Designing a minibinder against a fibronectin type-III domain-containing protein

The surface our binder covers is a patch of beta strands and adjoining loops on a fibronectin type-III domain-containing protein. It mixes tyrosines, threonines and proline with acidic and basic side chains. The binder is a helical protein of 81 residues.

Target sequence: MADVTFDIYDANNTKVVDAQASPVSITGLKPNTTYKGYQATYAGKSDKTAIPDFTTLDVVSGAPTLAVTPGDGKVDVTLTAGTNSGSDVTDYKVYYTDGKTPLTMDLKGSLTGTITGLTNGTEYTFQAVAVNGAGESDKSSSVTSTPVAPKPTVGSVTTTATTATIPLN

Starting binder: SLEEKIKELLEKILAGEPNLKAYLEFTDIADAELKKKGIPAARRNKIEPESFKKMAKEYEAGEKTIEELSKDFVKKLKEVQ

This is the structural model for those sequences.
Amino acid sequence: MADVTFDIYDANNTKVVDAQASPVSITGLKPNTTYKGYQATYAGKSDKTAIPDFTTLDVVSGAPTLAVTPGDGKVDVTLTAGTNSGSDVTDYKVYYTDGKTPLTMDLKGSLTGTITGLTNGTEYTFQAVAVNGAGESDKSSSVTSTPVAPKPTVGSVTTTATTATIPLN
Amino acid sequence: SLEEKIKELLEKILAGEPNLKAYLEFTDIADAELKKKGIPAARRNKIEPESFKKMAKEYEAGEKTIEELSKDFVKKLKEVQ
Repeated sequence: MADVTFDIYDANNTKVVDAQASPVSITGLKPNTTYKGYQATYAGKSDKTAIPDFTTLDVVSGAPTLAVTPGDGKVDVTLTAGTNSGSDVTDYKVYYTDGKTPLTMDLKGSLTGTITGLTNGTEYTFQAVAVNGAGESDKSSSVTSTPVAPKPTVGSVTTTATTATIPLN
Repeated sequence: SLEEKIKELLEKILAGEPNLKAYLEFTDIADAELKKKGIPAARRNKIEPESFKKMAKEYEAGEKTIEELSKDFVKKLKEVQ
């Protein structure tokens, strides 16, 4: 056994493993990928044995990037997809908290959404994940945002000797 | 120790006013421990908030001290599969 080594060839008859003892490892493969037509030989020989088709394991997506914009009792979230070498992302989720109550918003397949029912003046943190066939990504970096009620705006003030007229919106 | 750090954070979160920074540090530590054990993210993201909700209820009800909650949670982190 110690002196017996093997070559591995891919579907294009290119040697991808040179003279490795059993068990032979093939590295540098892509995740969630079916490889077909691989063959093995004794090292330096030409008589090949077919290797059955094999499929590499899936991997989770990289974490998305999250931006949060505060509004009146709400926030708008915008995600940017992370790098994904596994199966397609099918779902995005946002985890958030006021530091006491953990909450979750499911964005489904959308990169954007609105989280309502928040308390104006309360600081929240938000983290997002992407979900593919392998499961949830790690959480994004946290983003902090505080919902705020709108303030009126003041237009041009005009006056008389005894009055002021203040346009408000 | 892990237990002492968890105790410190739970004191800030449960016995005081809401403390977002302490909460995040608590979840980061718990997540790191679960990740070292190979627990997938989906399970970690469920375990962490559910465990915290349970501890908060037990503390509010006066059923357990911060010290007891810290010991129980560290034990859970070591034992979860």

All structures and changes in binding described here are computed, and none has been checked by measurement. In each round, a script makes one or more substitutions in the running best, which is replaced only if the variant is predicted to do better. Substitutions always refer to the binder.

Round 1. We begin with L20W+E48R. Binder L20, in helix 2, rests against target T97, D98, G99 and E123 through T125, while E48, in helix 3, forms a salt bridge with target K139. The variant's affinity is estimated to be far lower than that of the starting design. No reliable bound structure emerges. Tryptophan may be too bulky, and arginine would face a like charge, but the pair cannot tell us which matters.

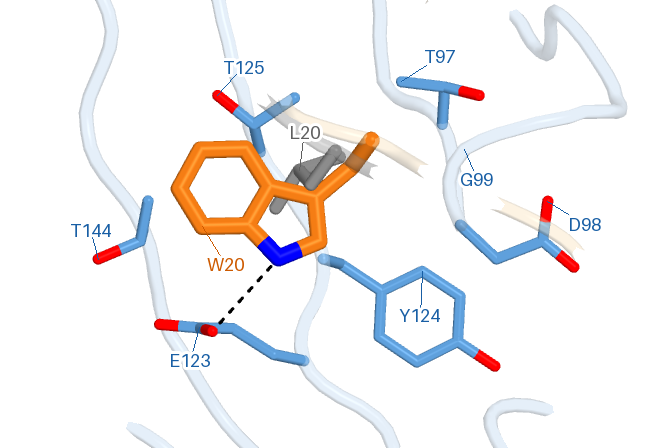
L20W beside target T97–G99 and E123–T125, with the old side chain gray, the new one orange and target residues blue. Each close-up shows one of several predicted models, with close polar atoms joined by dashes; the discussion ignores those that don't recur across predictions.

Round 2. In L14I+Y23F, the original L14 of helix 1 has no lasting target contact, and Y23 of helix 2 lies against target T97 and G99. All told, the variant is predicted to bind more strongly, and it becomes the running best. The I14 backbone hydrogen-bonds to target K100, and F23 extends its contacts to K100 and P102. Binder N19 gains a backbone-to-backbone hydrogen bond with target G99, although F52 loses touch with K100. The binder probably sits better against this target loop, but neither substitution can be credited alone.

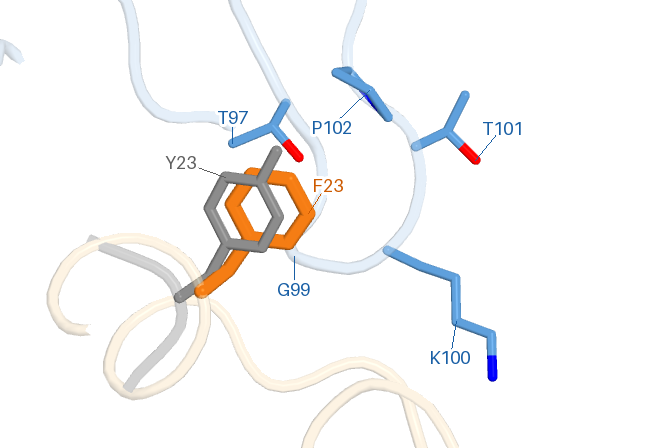
Y23F with target T97 and G99–P102.

Round 3. P49I replaces a helix 3 proline that touches target P102. The complex is likely about as tight as before, so proline stays. Isoleucine keeps the P102 contact and also reaches target Y95. An added contact need not bring a predicted gain.

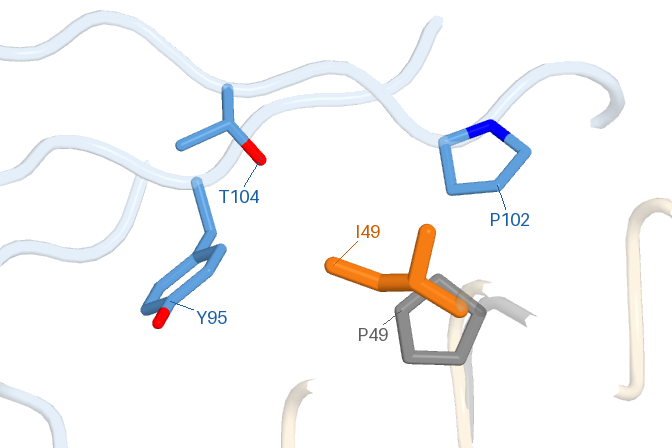
P49I with target Y95, P102 and T104.

Round 4. R44N+P49G alters helix 3 at R44, which forms a salt bridge with target D138, and at P49, which meets target P102. The interface is predicted to bind far worse, and the binder cannot be placed with confidence. Asparagine lacks arginine's charge and reach, while glycine offers no side chain and tends to destabilize helices. Either could be responsible.

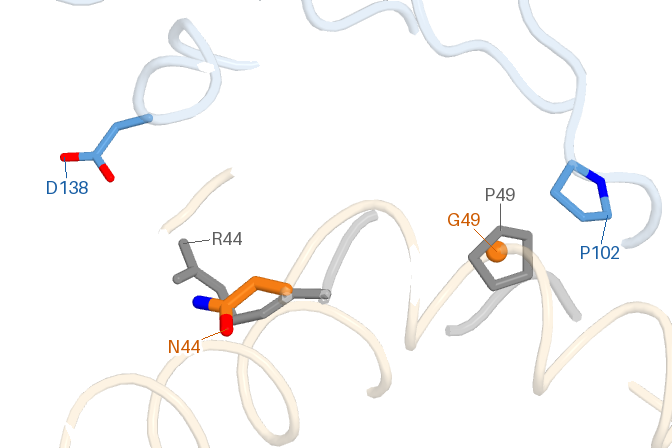
R44N+P49G with target P102 and D138.

Round 5. Next comes F23N+A41N+N45Q+F52W. F23 covers the target's T97–P102 stretch, A41 touches target E136, and F52 touches target P102. N45 lies against target Y95 and hydrogen-bonds to E136 and K139. With these substitutions, the binder is expected to hold the target far more loosely. Its bound position is uncertain. Losing the ring at 23 or disturbing the hydrogen bonds at 45 could each be costly, though the causes cannot be separated.

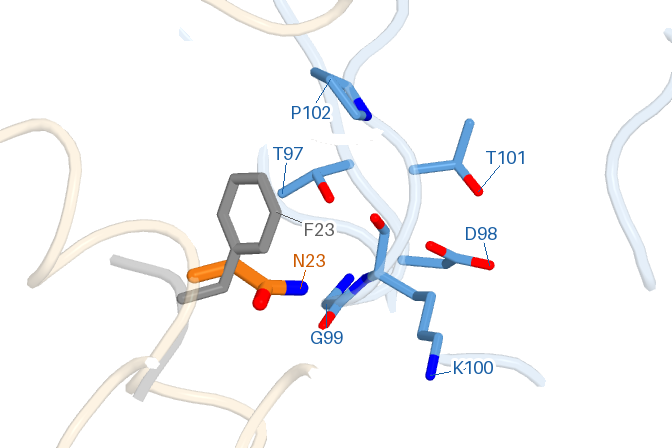
F23N, laid onto the earlier design's pose, with target T97–P102.

Round 6. L20Y+K53F puts rings in place of L20, which spans target T97–G99 and E123–T125, and helix 3's K53, which touches target P102. The pair greatly weakens predicted binding and yields no trustworthy complex. As in round 1, a large ring may crowd position 20, but K53F could also contribute.

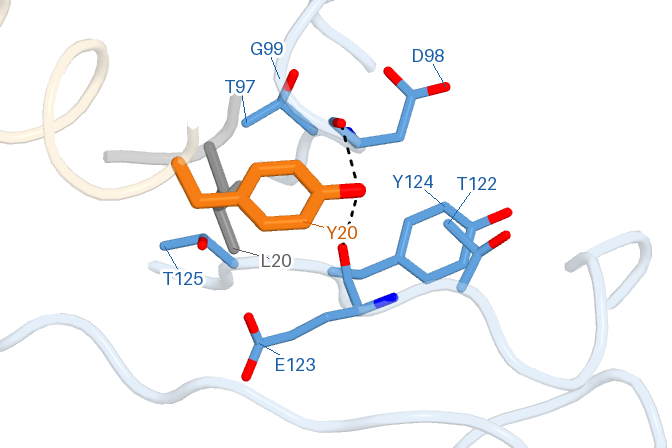
L20Y with target T97–G99 and T122–Y124, along with T125.

Round 7. R44K changes only the binder's salt-bridge partner for target D138 in helix 3. Affinity is estimated to be far lower than that of the running best, with no dependable binding pose. Since the charge is preserved, charge alone appears insufficient. Arginine reaches farther than lysine, and its flat guanidinium group can pair with both oxygens of a carboxylate. That may also help explain round 4.

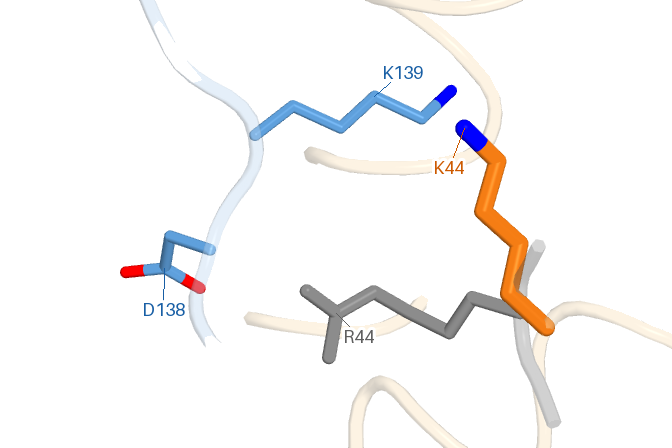
R44K, laid onto the earlier design's pose, with target D138 and K139.

Round 8. L20I swaps the leucine lying across target T97–G99 and E123–T125 for its isomer. The variant is predicted to bind more strongly and is carried forward. Isoleucine gives up T97 and keeps the remaining contacts, so the contacts alone do not explain the gain. Branching closer to the backbone may simply fit this surface better.

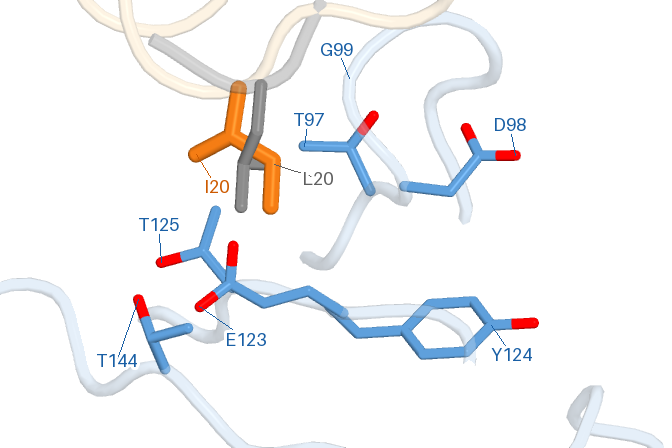
L20I with target T97–G99, E123–T125 and T144.

Round 9. P18I+F52Y replaces a loop proline touching target K100 and the phenylalanine against target P102. The complex is likely far looser than with the running best, and its arrangement cannot be modelled reliably. Proline may hold the binder's loop in shape, or the added hydroxyl at 52 may lack a partner.

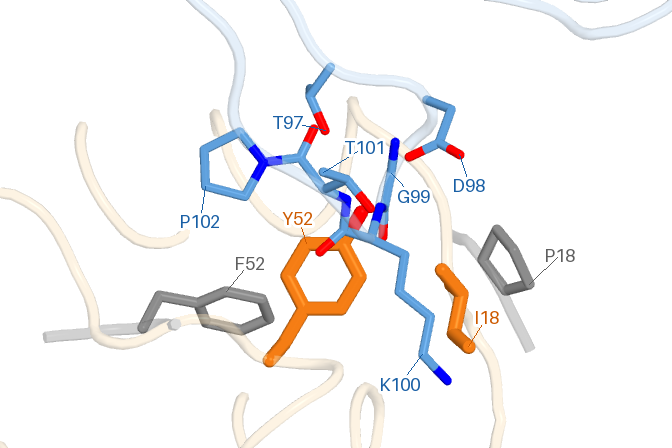
P18I+F52Y, laid onto the earlier design's pose, with target T97–P102.

Round 10. In K35Y+A42V, the outgoing K35 of helix 2 forms a salt bridge with target D138, and A42 of helix 3 touches target E136. The interface is computed to bind much worse, with no convincing placement of the binder. Tyrosine cannot supply the positive charge, a plausible cause, although valine is also less favorable than alanine in a helix.

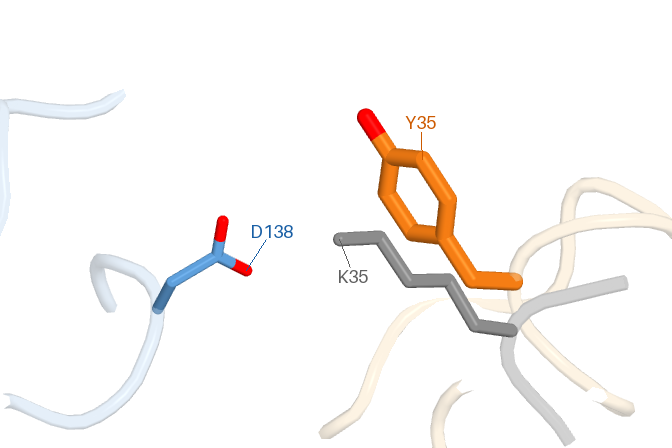
K35Y, laid onto the earlier design's pose, with target D138.

Round 11. I20Y+P49S changes I20, which contacts target D98, G99 and E123–T125, and P49, which contacts target P102. The binder is predicted to attach far more loosely. Y20 hydrogen-bonds to target E123 and touches T125, but leaves D98, G99 and Y124, while S49 only grazes P102. Binder N19 loses its bond to target G99, and F23 its contact with K100. The ring may push the binder off this loop, though serine could share the blame.

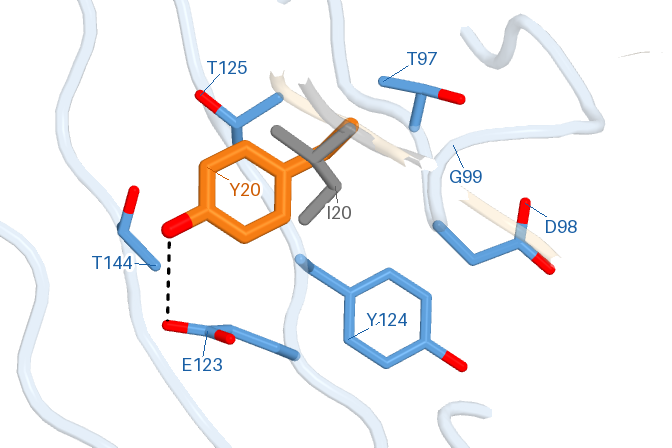
I20Y with target T97–G99, E123–T125 and T144.

Round 12. G16S adds a side chain to a loop glycine whose backbone hydrogen-bonds to target K100. This sharply weakens predicted binding. S16 makes no persistent target contact, the bond from binder I14 to K100 disappears, and F52 leaves target P102. Glycine can adopt backbone angles that other residues resist, and this loop probably needs that freedom.

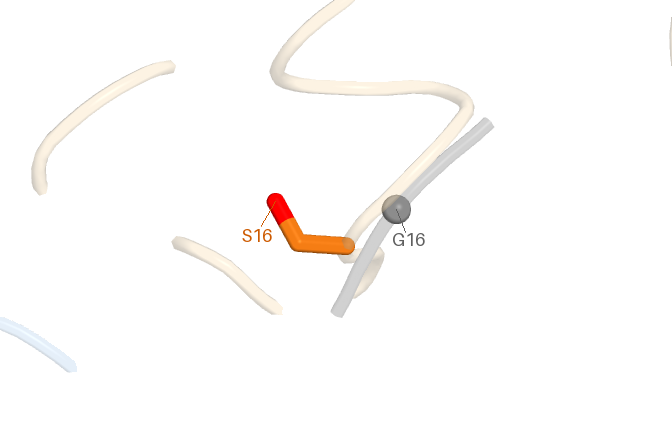
Close-up of G16S, with the old binder laid onto the new pose.

Round 13. In I13L+P49Y, the original I13 of helix 1 only brushes target G99 and K100, and P49 meets target P102. Affinity is estimated to be close to that of the running best, which we keep. The L13 backbone hydrogen-bonds to K100, and Y49 contacts target Y95, P102 and L103. Binder L24 gains target S142, while F23 loses K100. Together with round 3, this suggests that position 49 has room for larger side chains but gains little from them.

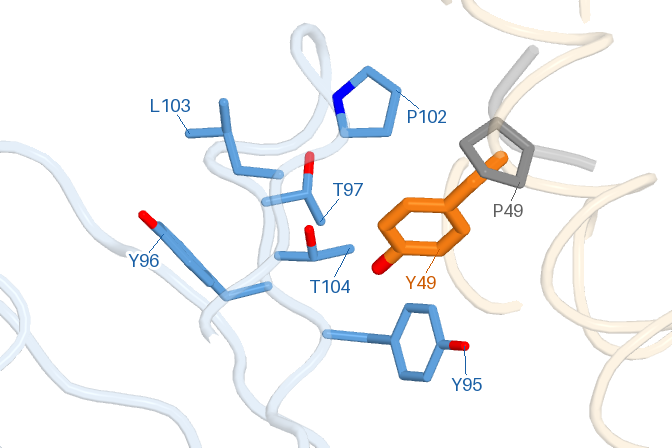
P49Y with target Y95–T97 and P102–T104.

Round 14. Consider P18E+A42Q+E48D+P49A. P18, A42 and P49 touch target K100, E136 and P102, respectively, and E48 pairs with target K139. All told, the variant is predicted to bind far more weakly. Q42 still touches E136, but E18 and A49 have no stable contacts, and the shorter D48 hardly reaches K139. The backbone bonds from binder I14 and G16 to K100, and from N19 to G99, are lost. N19 instead bonds to the target D98 backbone, and L24 reaches target S142, which apparently cannot compensate.

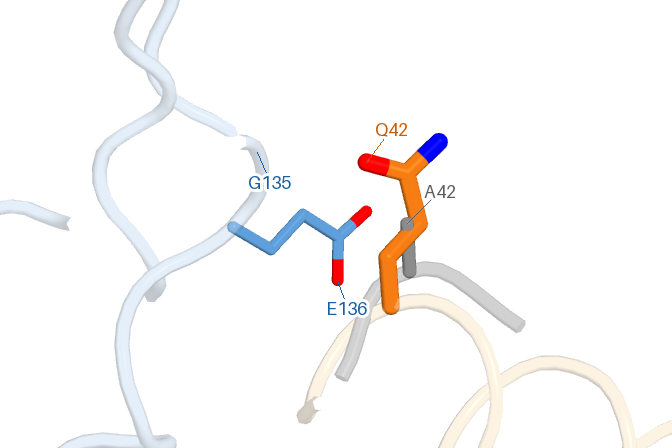
A42Q with target G135 and E136.

Round 15. Now take F23Y+A42E+F52I+K53R. F23 contacts target T97, G99, K100 and P102, A42 touches target E136, and both F52 and K53 meet P102. The complex is likely tighter, and this variant becomes the running best. Y23 gives up only P102, which I52 and R53 still touch. R53 hydrogen-bonds to the target backbone at P102, and E42 does so at E136, despite their like charges. Binder I13 bonds to target K100, P18 reaches D98 and L24 reaches S142, while A41 largely leaves E136. The new hydrogen bonds may drive the gain, but no substitution is isolated. The return of tyrosine also cautions against crediting round 2 to Y23F.

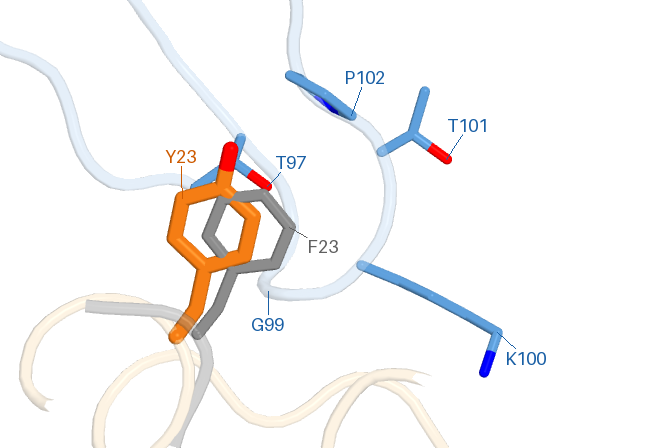
F23Y with target T97 and G99–P102.

Round 16. N19A+A41R+E42R+E48R alters the loop residue N19, backbone-bonded to target G99, and A41, which skims target E136–D138. It also replaces E42, bonded to the target E136 backbone, and E48, paired with target K139. The interface is predicted to bind far worse, and no credible pose results. Nearby target acids might seem to invite arginines, but R48 would again face K139, and the other substitutions may hurt too.

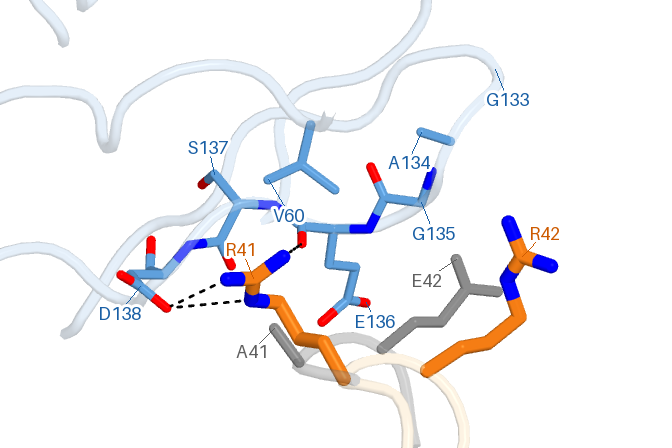
A41R+E42R with target G133–D138.

Round 17. In N19G+I20L+Y23F+A41G, N19 starts out bonded to target G99, and A41 lightly touches target E136–D138. I20 contacts target D98 and E123–T125, and Y23 contacts T97, G99 and K100. The binder is expected to bind much more loosely, and its position is unresolved. L20 and F23 coexist in the round 2 design, so suspicion falls on the glycines, which may make the loop and helix 3 too flexible. Undoing round 8 may add to the loss.

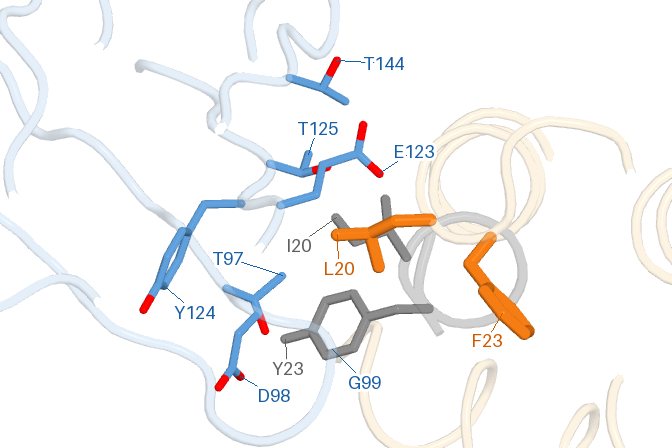
I20L+Y23F with target T97–G99, E123–T125 and T144.

The overall best is the round 15 design, which differs from the start by L14I+L20I+A42E+F52I+K53R. It is predicted to bind far better than the starting design, with a confidently modelled interface.

Final binder: SLEEKIKELLEKIIAGEPNIKAYLEFTDIADAELKKKGIPAERRNKIEPESIRKMAKEYEAGEKTIEELSKDFVKKLKEVQ

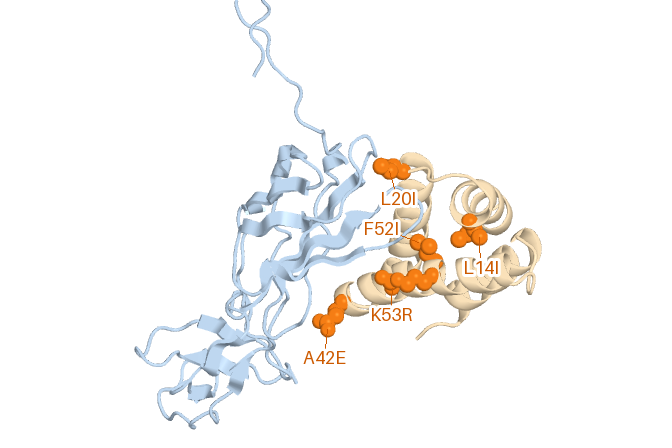
The final complex, with the target pale blue, the binder pale orange and side chains that differ from the start as orange spheres.

What does this target want? At its G99–K100 loop, the predictions favor hydrogen bonds from the binder backbone at 13, 14, 16 and 19, with glycine at 16 and probably proline at 18. Beside that loop and along target E123–T125, they favor a compact aliphatic residue at 20, isoleucine over leucine, supported by an aromatic ring at 23 and leucine at 24. Around target P102, the best design uses proline at 49, isoleucine at 52 and arginine at 53, though 49 tolerates larger residues.

At target E136–K139, the predictions favor precise polar partners. Arginine at 44 and lysine at 35 pair with D138, glutamate at 48 pairs with K139, and N45 and E42 supply hydrogen bonds.

The clearest substitutions to avoid are G16S and R44K, each of which greatly lowers predicted affinity on its own. Large rings at 20, very small residues at 49, loss of the charge at 35 and a shortened or reversed charge at 48 also look unfavorable, but that evidence comes only from combined substitutions.